The starting design is a 65-residue minibinder against a tRNA_anti-like protein from Alcaligenaceae, possibly a single domain of it. The binder's short strand pairs with a target strand, while its second and third helices lie against the target's sheet and a neighboring hydrophobic helix.

Target: MKKIVFIAALSVGLAGCETMNSMTKGIDDAFASVNEAMGAGPIADTPAQICSEMRSNHARAVNKYSGKTVEVTGKLVAMEQNTLAEAMSGMNSKVWGSAKQFDVRVSSGPIVFSSLINRRTEQLNVFNMGDTVTIKGRIRTIGKGKSCTISLEENMSIKQQ

Starting binder: SVPWTDEDAAAFKRLSDEFLKRKGIEVYDIDSPDDPDPLDVLAILTREEEADFERLYNEFVAANQ

The two are predicted to dock like this:
């Protein structure tokens, strides 16, 4: 089940980093801290560039893009409650209250970006299919198939443009 | 919603992996690079693939009642 809090993701990263050379990590961490303080943000790569990399070499695209934040504008092509996702996630009303799990899909260039987000229905009433929307989120999965598909973490933001 | 035991989750995970192989779909999951969680699989499926995946889930649930 995806009850991964943001802290759990950090713990996984720390475990991986701790097995690396501490001398190299110490130097890199110092420079990374300064750069982060100056405002790291979404990657500049376009959906076309990302999809091209995915088609050229999926493993390389995974290494390059997994965990990166994207901010993209595209067309809303799905926004529907997904009861299968709710069942599989083990949702209960005590934790989620009136929130539901929505399957949100945005087409931007050659990529369909998807996320299973938790929202109350009334929070989504402003959206219509075909709206131009801007989404921002961290890349969670990178599919390899006939078309370019990427999922974003469930805290993905979405707004009308 | 249906609570998952660890055994149920592992069993369905195997079915999900077989589904991915059968469809020729590869999924990289940042938390489990070689072992994507079925919920992460669901998130990237087309509508047609999702319908097939839902049938797999429903059959699994029925078999474990």

The complexes here are models, and every binding outcome is predicted from them rather than measured. Each variant is built on, and compared with, the best design so far: the parent sequence.

## E50Q

Binder E50, in helix 3, hydrogen-bonds to target N82 and sits near target D103. Introduced into the parent sequence, E50Q produces a large gain in predicted binding. Glutamine bonds to both residues, probably replacing repulsion between acids with a favorable contact. E50Q is carried forward.

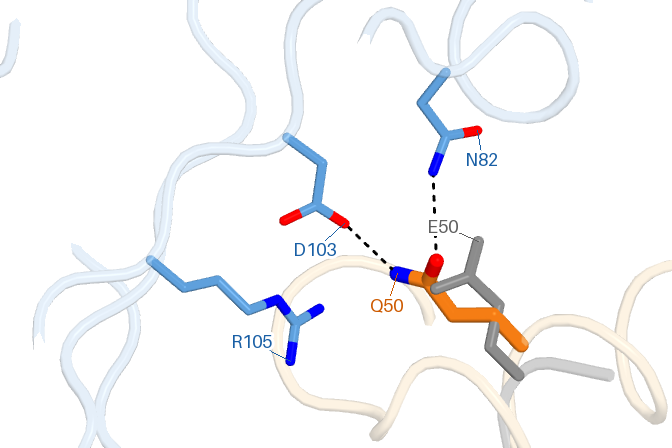
E50Q, with the old side chain gray, the new one orange, and target N82, D103 and R105 blue. Throughout, dashed lines are the polar contacts of just the one model drawn; the description keeps to bonds found in a majority of the models.

## A43Y/I44E/E54S

In helix 2, A43 touches target L116 and bonds through its backbone to target R105 and S114, while I44 rests on the sheet around target T141 and T149. In helix 3, E54 meets target L84. Predicted affinity falls sharply, and no reliable binding arrangement emerges. Tyrosine may be too bulky and glutamate costly to bury, but neither effect is isolated.

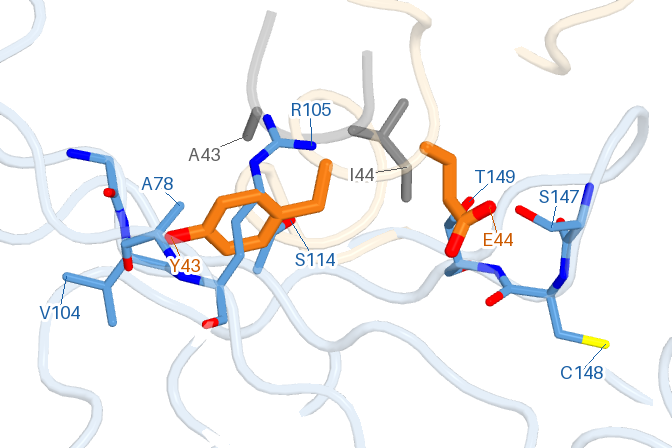
A43Y and I44E overlaid on the earlier pose, near target R105, S114 and T149.

## D37L

Binder D37 lies in a loop without lasting target contact. D37L is expected to weaken the complex greatly. Leucine finds no partner either, and the binder shifts; the contacts don't explain the loss.

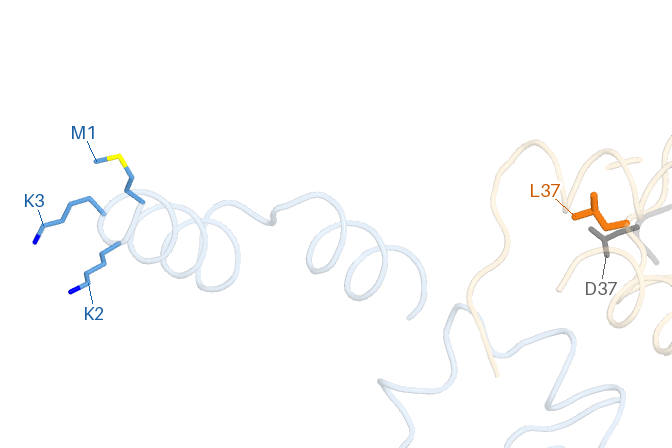
D37L with target M1, K2 and K3.

## V27Y/I30V/S32G

On the binder strand, V27 touches target T141. In the following loop, I30 pairs backbones with target R140, and S32 is free. The predicted outcome is a loss of affinity. Y27 takes over binder E26's backbone bond to target K144, and V30 disengages, suggesting that the strand pairing has slipped.

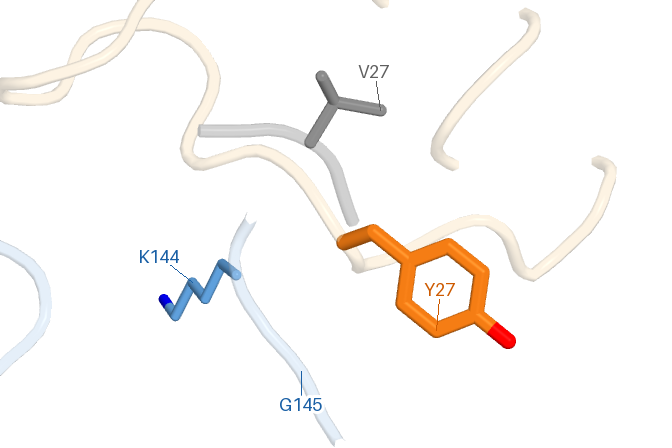
V27Y near target K144 and G145, with the old binder overlaid on the new pose.

## D29T

Binder strand residue D29 forms a salt bridge with target R140 and leans on target T141. The D29T form is predicted to bind better than the parent sequence. Threonine only grazes those residues, but binder I30 and I44 now reach target I139 and I142, respectively. A small neutral residue may let the region settle, even at the cost of salt bridges. D29T is kept.

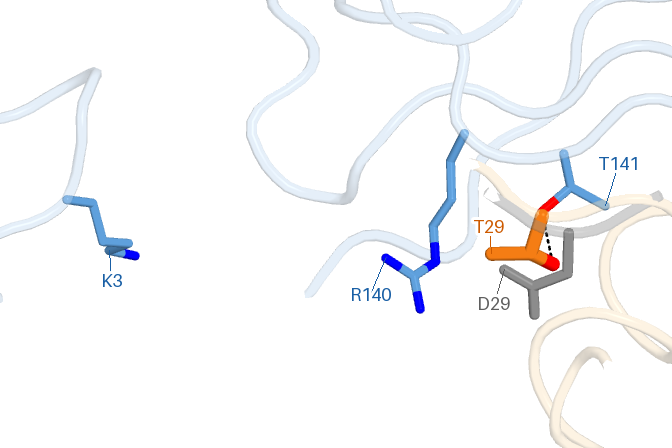
D29T with target K3, R140 and T141.

## Q50E

Binder Q50 currently hydrogen-bonds to target D103. With Q50E in place, modeled binding is far weaker. Glutamate bonds to target N82 but again puts negative charge beside D103, supporting the repulsion explanation.

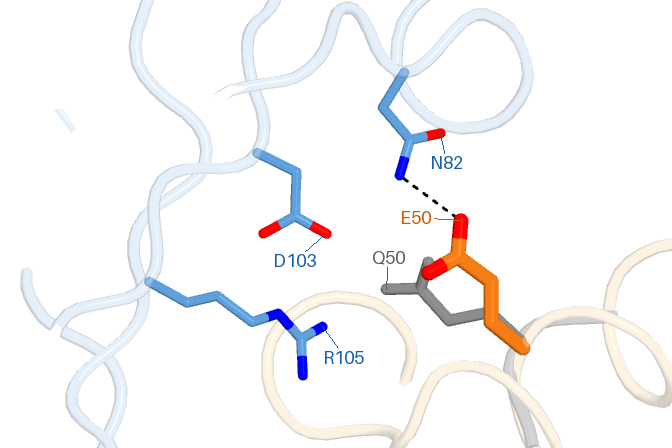
Q50E near target N82, D103 and R105, with the old binder overlaid on the new pose.

## W4F

Binder loop residue W4 initially touches target M88, but has no consistent contact in this parent sequence. W4F produces essentially no change in predicted binding. Phenylalanine is also unengaged, so ring size seems unimportant here. W4 stays.

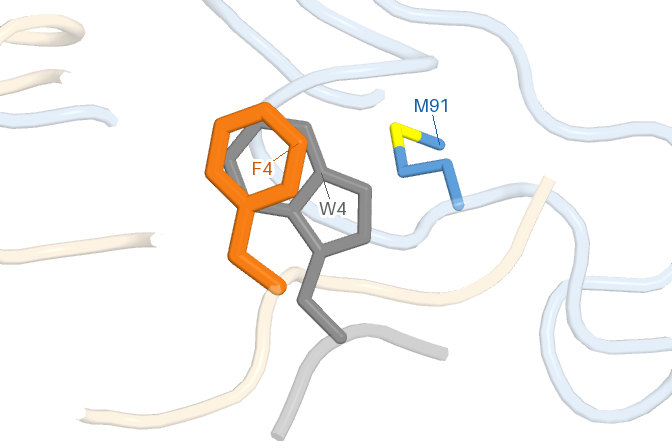
W4F with target M91.

## A10P/I30K/Q50E

Binder A10, in helix 1, has no regular partner. I30 lies against target S66, I139 and R140, and Q50 bonds to target D103. Predicted affinity drops steeply. The binder moves, and K30 retains only target S66. Q50E is already damaging alone, though a helix-breaking proline and the lost backbone bond to target R140 may add to the cost.

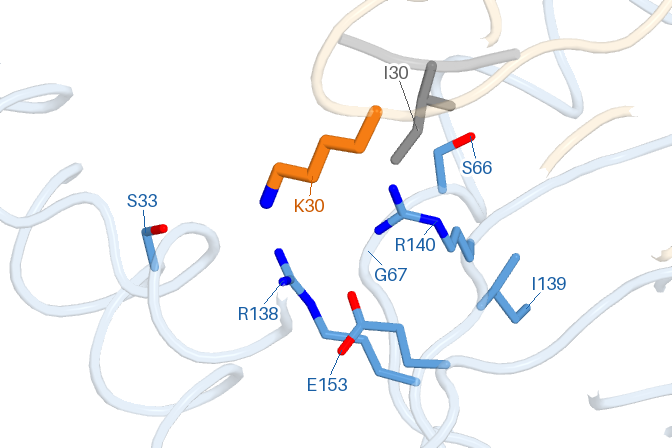
I30K with target S66, I139 and R140.

## K21E/T29S/L39D

Binder K21, in helix 1, makes no stable contact, and T29 skims target R140 and T141. L39, in helix 2, nestles against target A85, M88 and L116. These mutations are expected to weaken the complex substantially. The pose changes, with S29 behaving much like threonine and D39 largely leaving the patch. Charge on a hydrophobic surface is a likely, but unisolated, cause.

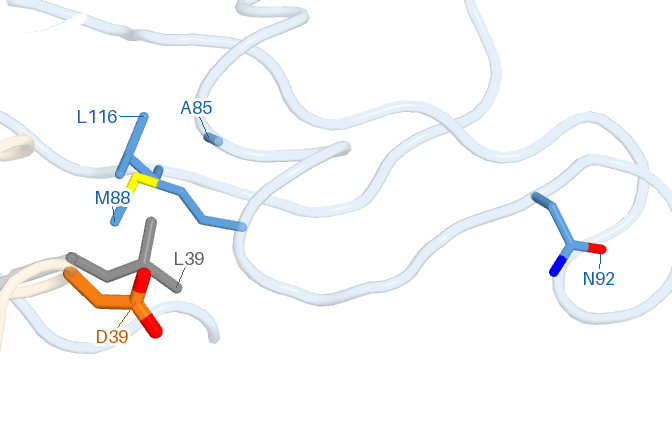
L39D with target A85, M88 and L116.

## E26D

Binder strand residue E26 lies along target K144 and pairs with its backbone. For E26D, the prediction is a large loss of affinity. Aspartate preserves those contacts and even adds a salt bridge to K144. Side-chain length may matter, but the contacts offer no clear explanation.

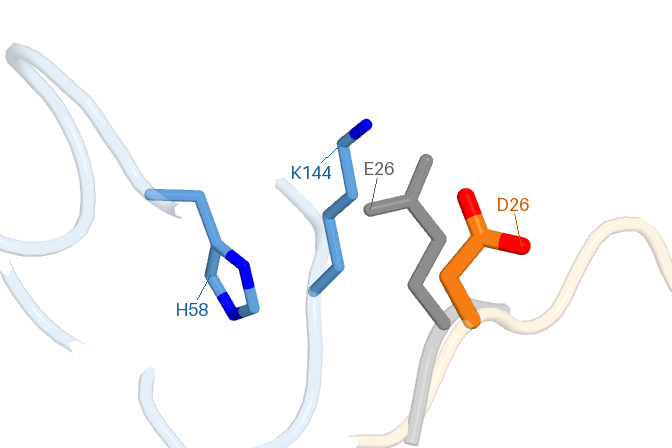
E26D with target H58 and K144.

## E26T/T29Y/D37H

Binder E26 pairs with target K144, T29 brushes target R140 and T141, and D37 has no fixed partner. This form is predicted to perform far worse than the parent sequence, and cannot be placed on the target with confidence. Positions 26 and 37 are each sensitive alone, so the bulky tyrosine need not be responsible.

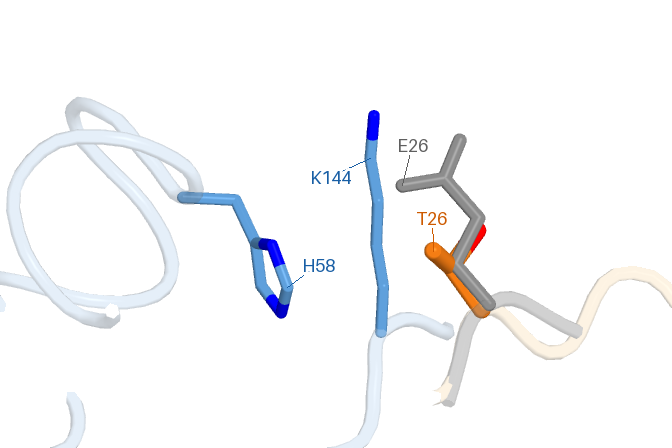
E26T with target H58 and K144.

## R47L

Binder R47, in helix 3, forms a salt bridge with target E80. With R47L in place, modeled binding is weaker. Leucine makes no lasting contact and the binder shifts, suggesting that the charge pair helps position this helix.

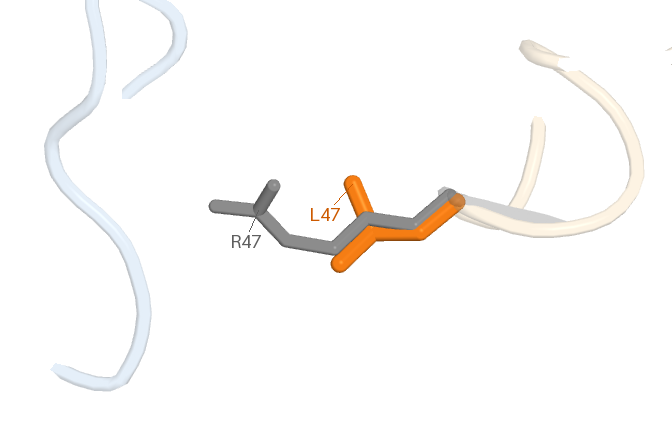
R47L, with the old binder overlaid on the new pose and no target residue close enough to draw.

## D37G/L42P/I44V

Binder D37 is unengaged. In helix 2, L42 touches target L84 and A85, while I44 covers target T141, I142, G143 and T149. Together, the mutations produce a large loss in predicted binding, leaving no dependable pose. Proline plausibly disrupts the helix, although losing D37 could also contribute.

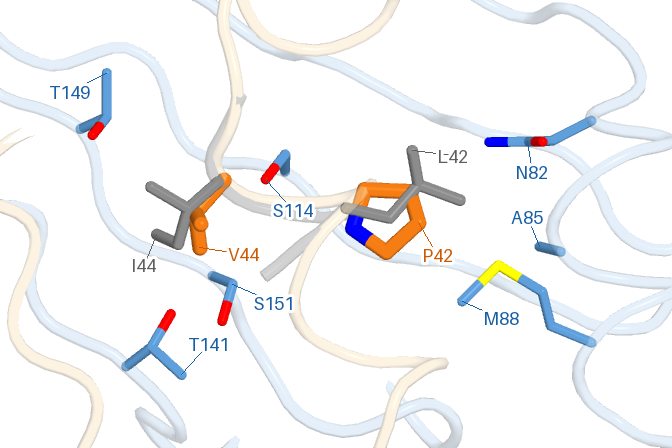
L42P and I44V with target A85, M88, T141 and T149.

## Y57M

Binder Y57, in helix 3, spans target L84, A87 and M88. Predicted affinity for Y57M goes down sharply. Methionine reaches only L84, and the pose changes. A flexible chain apparently cannot cover this helical surface as the broad ring does.

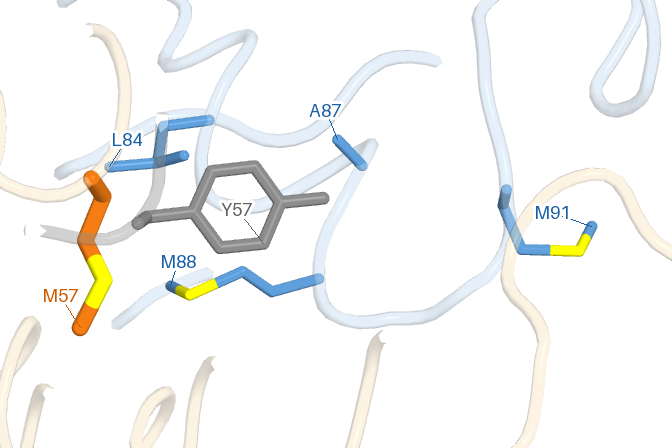
Y57M with target L84, A87 and M88.

## L39A

Binder L39 sits against target A85, M88 and L116. L39A is expected to weaken the complex severely. Alanine scarcely reaches M88 and L116, and the binder moves. As with aspartate, missing hydrophobic bulk is the likely problem, and here no added charge is involved.

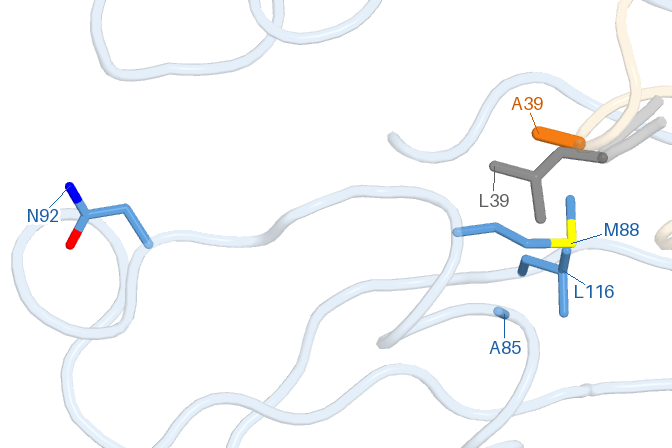
L39A with target A85, M88 and L116.

## E26Y/L39M/Y57L

Binder E26 pairs with target K144, while L39 and Y57 share the surface around target M88. The predicted outcome is a major loss of affinity, with no convincing placement of the binder. Earlier single mutations cast suspicion on positions 26 and 57, but this combination cannot apportion blame.

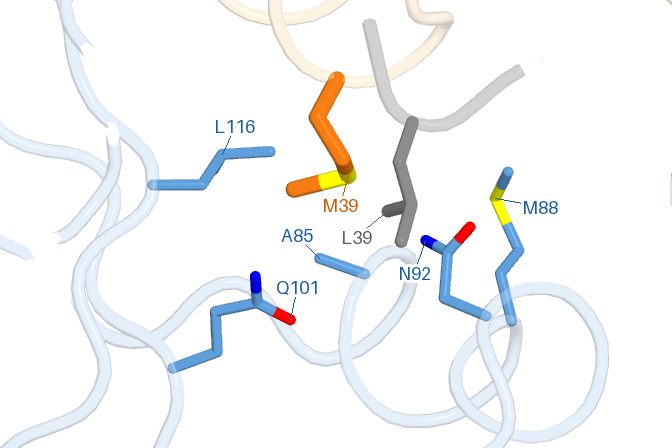
L39M overlaid on the earlier pose, near target A85, M88 and L116.

## D17K/T29S/I44V

Binder D17, in helix 1, has no regular target contact. T29 grazes target R140 and T141, and I44 rests on the target's sheet. This form is predicted to bind better than the parent sequence. S29 settles against target T141, V44 retains target T141, G143 and T149, and K17 remains free. Smaller side chains may fit the sheet more closely, though no mutation can take individual credit. All three are carried forward.

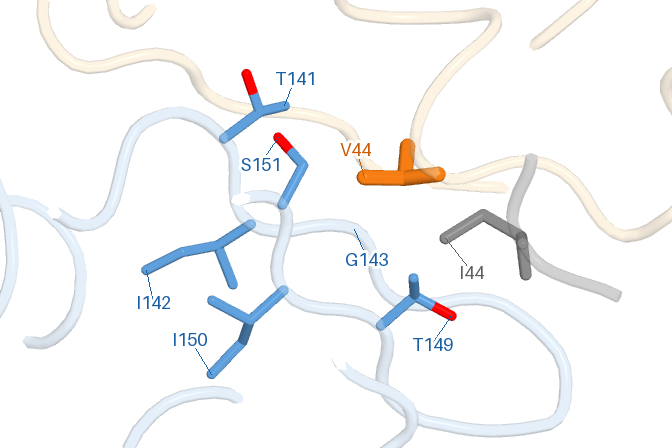
I44V with target T141, G143 and T149.

## L39M

Binder L39 still contacts target A85, M88 and L116. With L39M in place, the target is predicted to be engaged about as well as before. Methionine keeps A85 and M88, while binder L42 picks up L116. Unlike alanine, it seems to supply enough hydrophobic bulk. L39 stays.

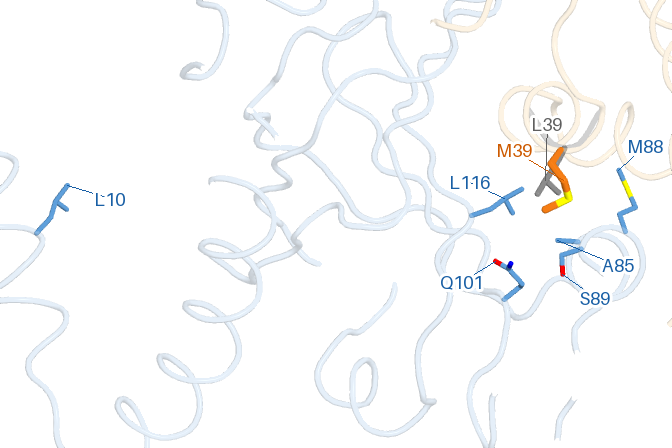
L39M with target A85, M88 and L116.

## P3N

Binder P3 occupies the N-terminal loop, without persistent target contact. P3N produces no appreciable change in predicted binding. Asparagine also finds no partner, which probably explains the tolerance. P3 stays.

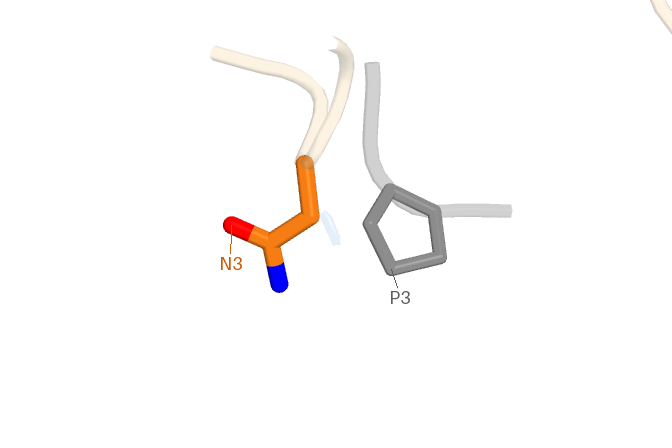
P3N, with the old binder overlaid on the new pose and no target residue close enough to draw.

## What the predictions favor

The best design carries D17K/D29S/I44V/E50Q relative to the start. It is predicted to bind far better, with a confidently modeled interface.

Final binder: SVPWTDEDAAAFKRLSKEFLKRKGIEVYSIDSPDDPDPLDVLAVLTREEQADFERLYNEFVAANQ

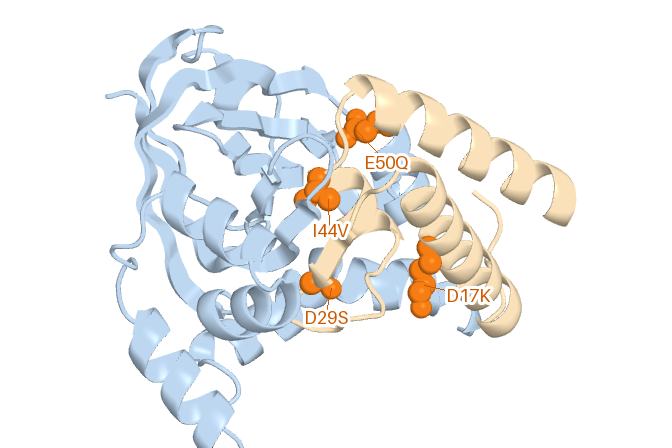
The final complex, with the target pale blue, the binder pale orange and side chains that differ from the start as orange spheres.

The predictions favor a binder whose E26, Y28 and I30 pair backbones with target K144, I142 and R140. Glutamate is preferred to aspartate at binder position 26, and a small neutral side chain suits position 29.

The target's hydrophobic surface around L84, A85 and M88 calls for bulk from the binder: leucine or methionine at 39 and tyrosine at 57, accompanied by L42 and F53. Against the sheet, the better models have alanine at 43 and valine or isoleucine at 44. Nearby, they favor neutral Q50 facing target N82 and D103, and positive R47 opposite target E80.

The predictions argue against an acid at binder position 50, a short side chain at 39, and replacing D37, although its role is unexplained. Evidence from combined mutations also cautions, less firmly, against helical prolines, bulk at 43 and charge at 44.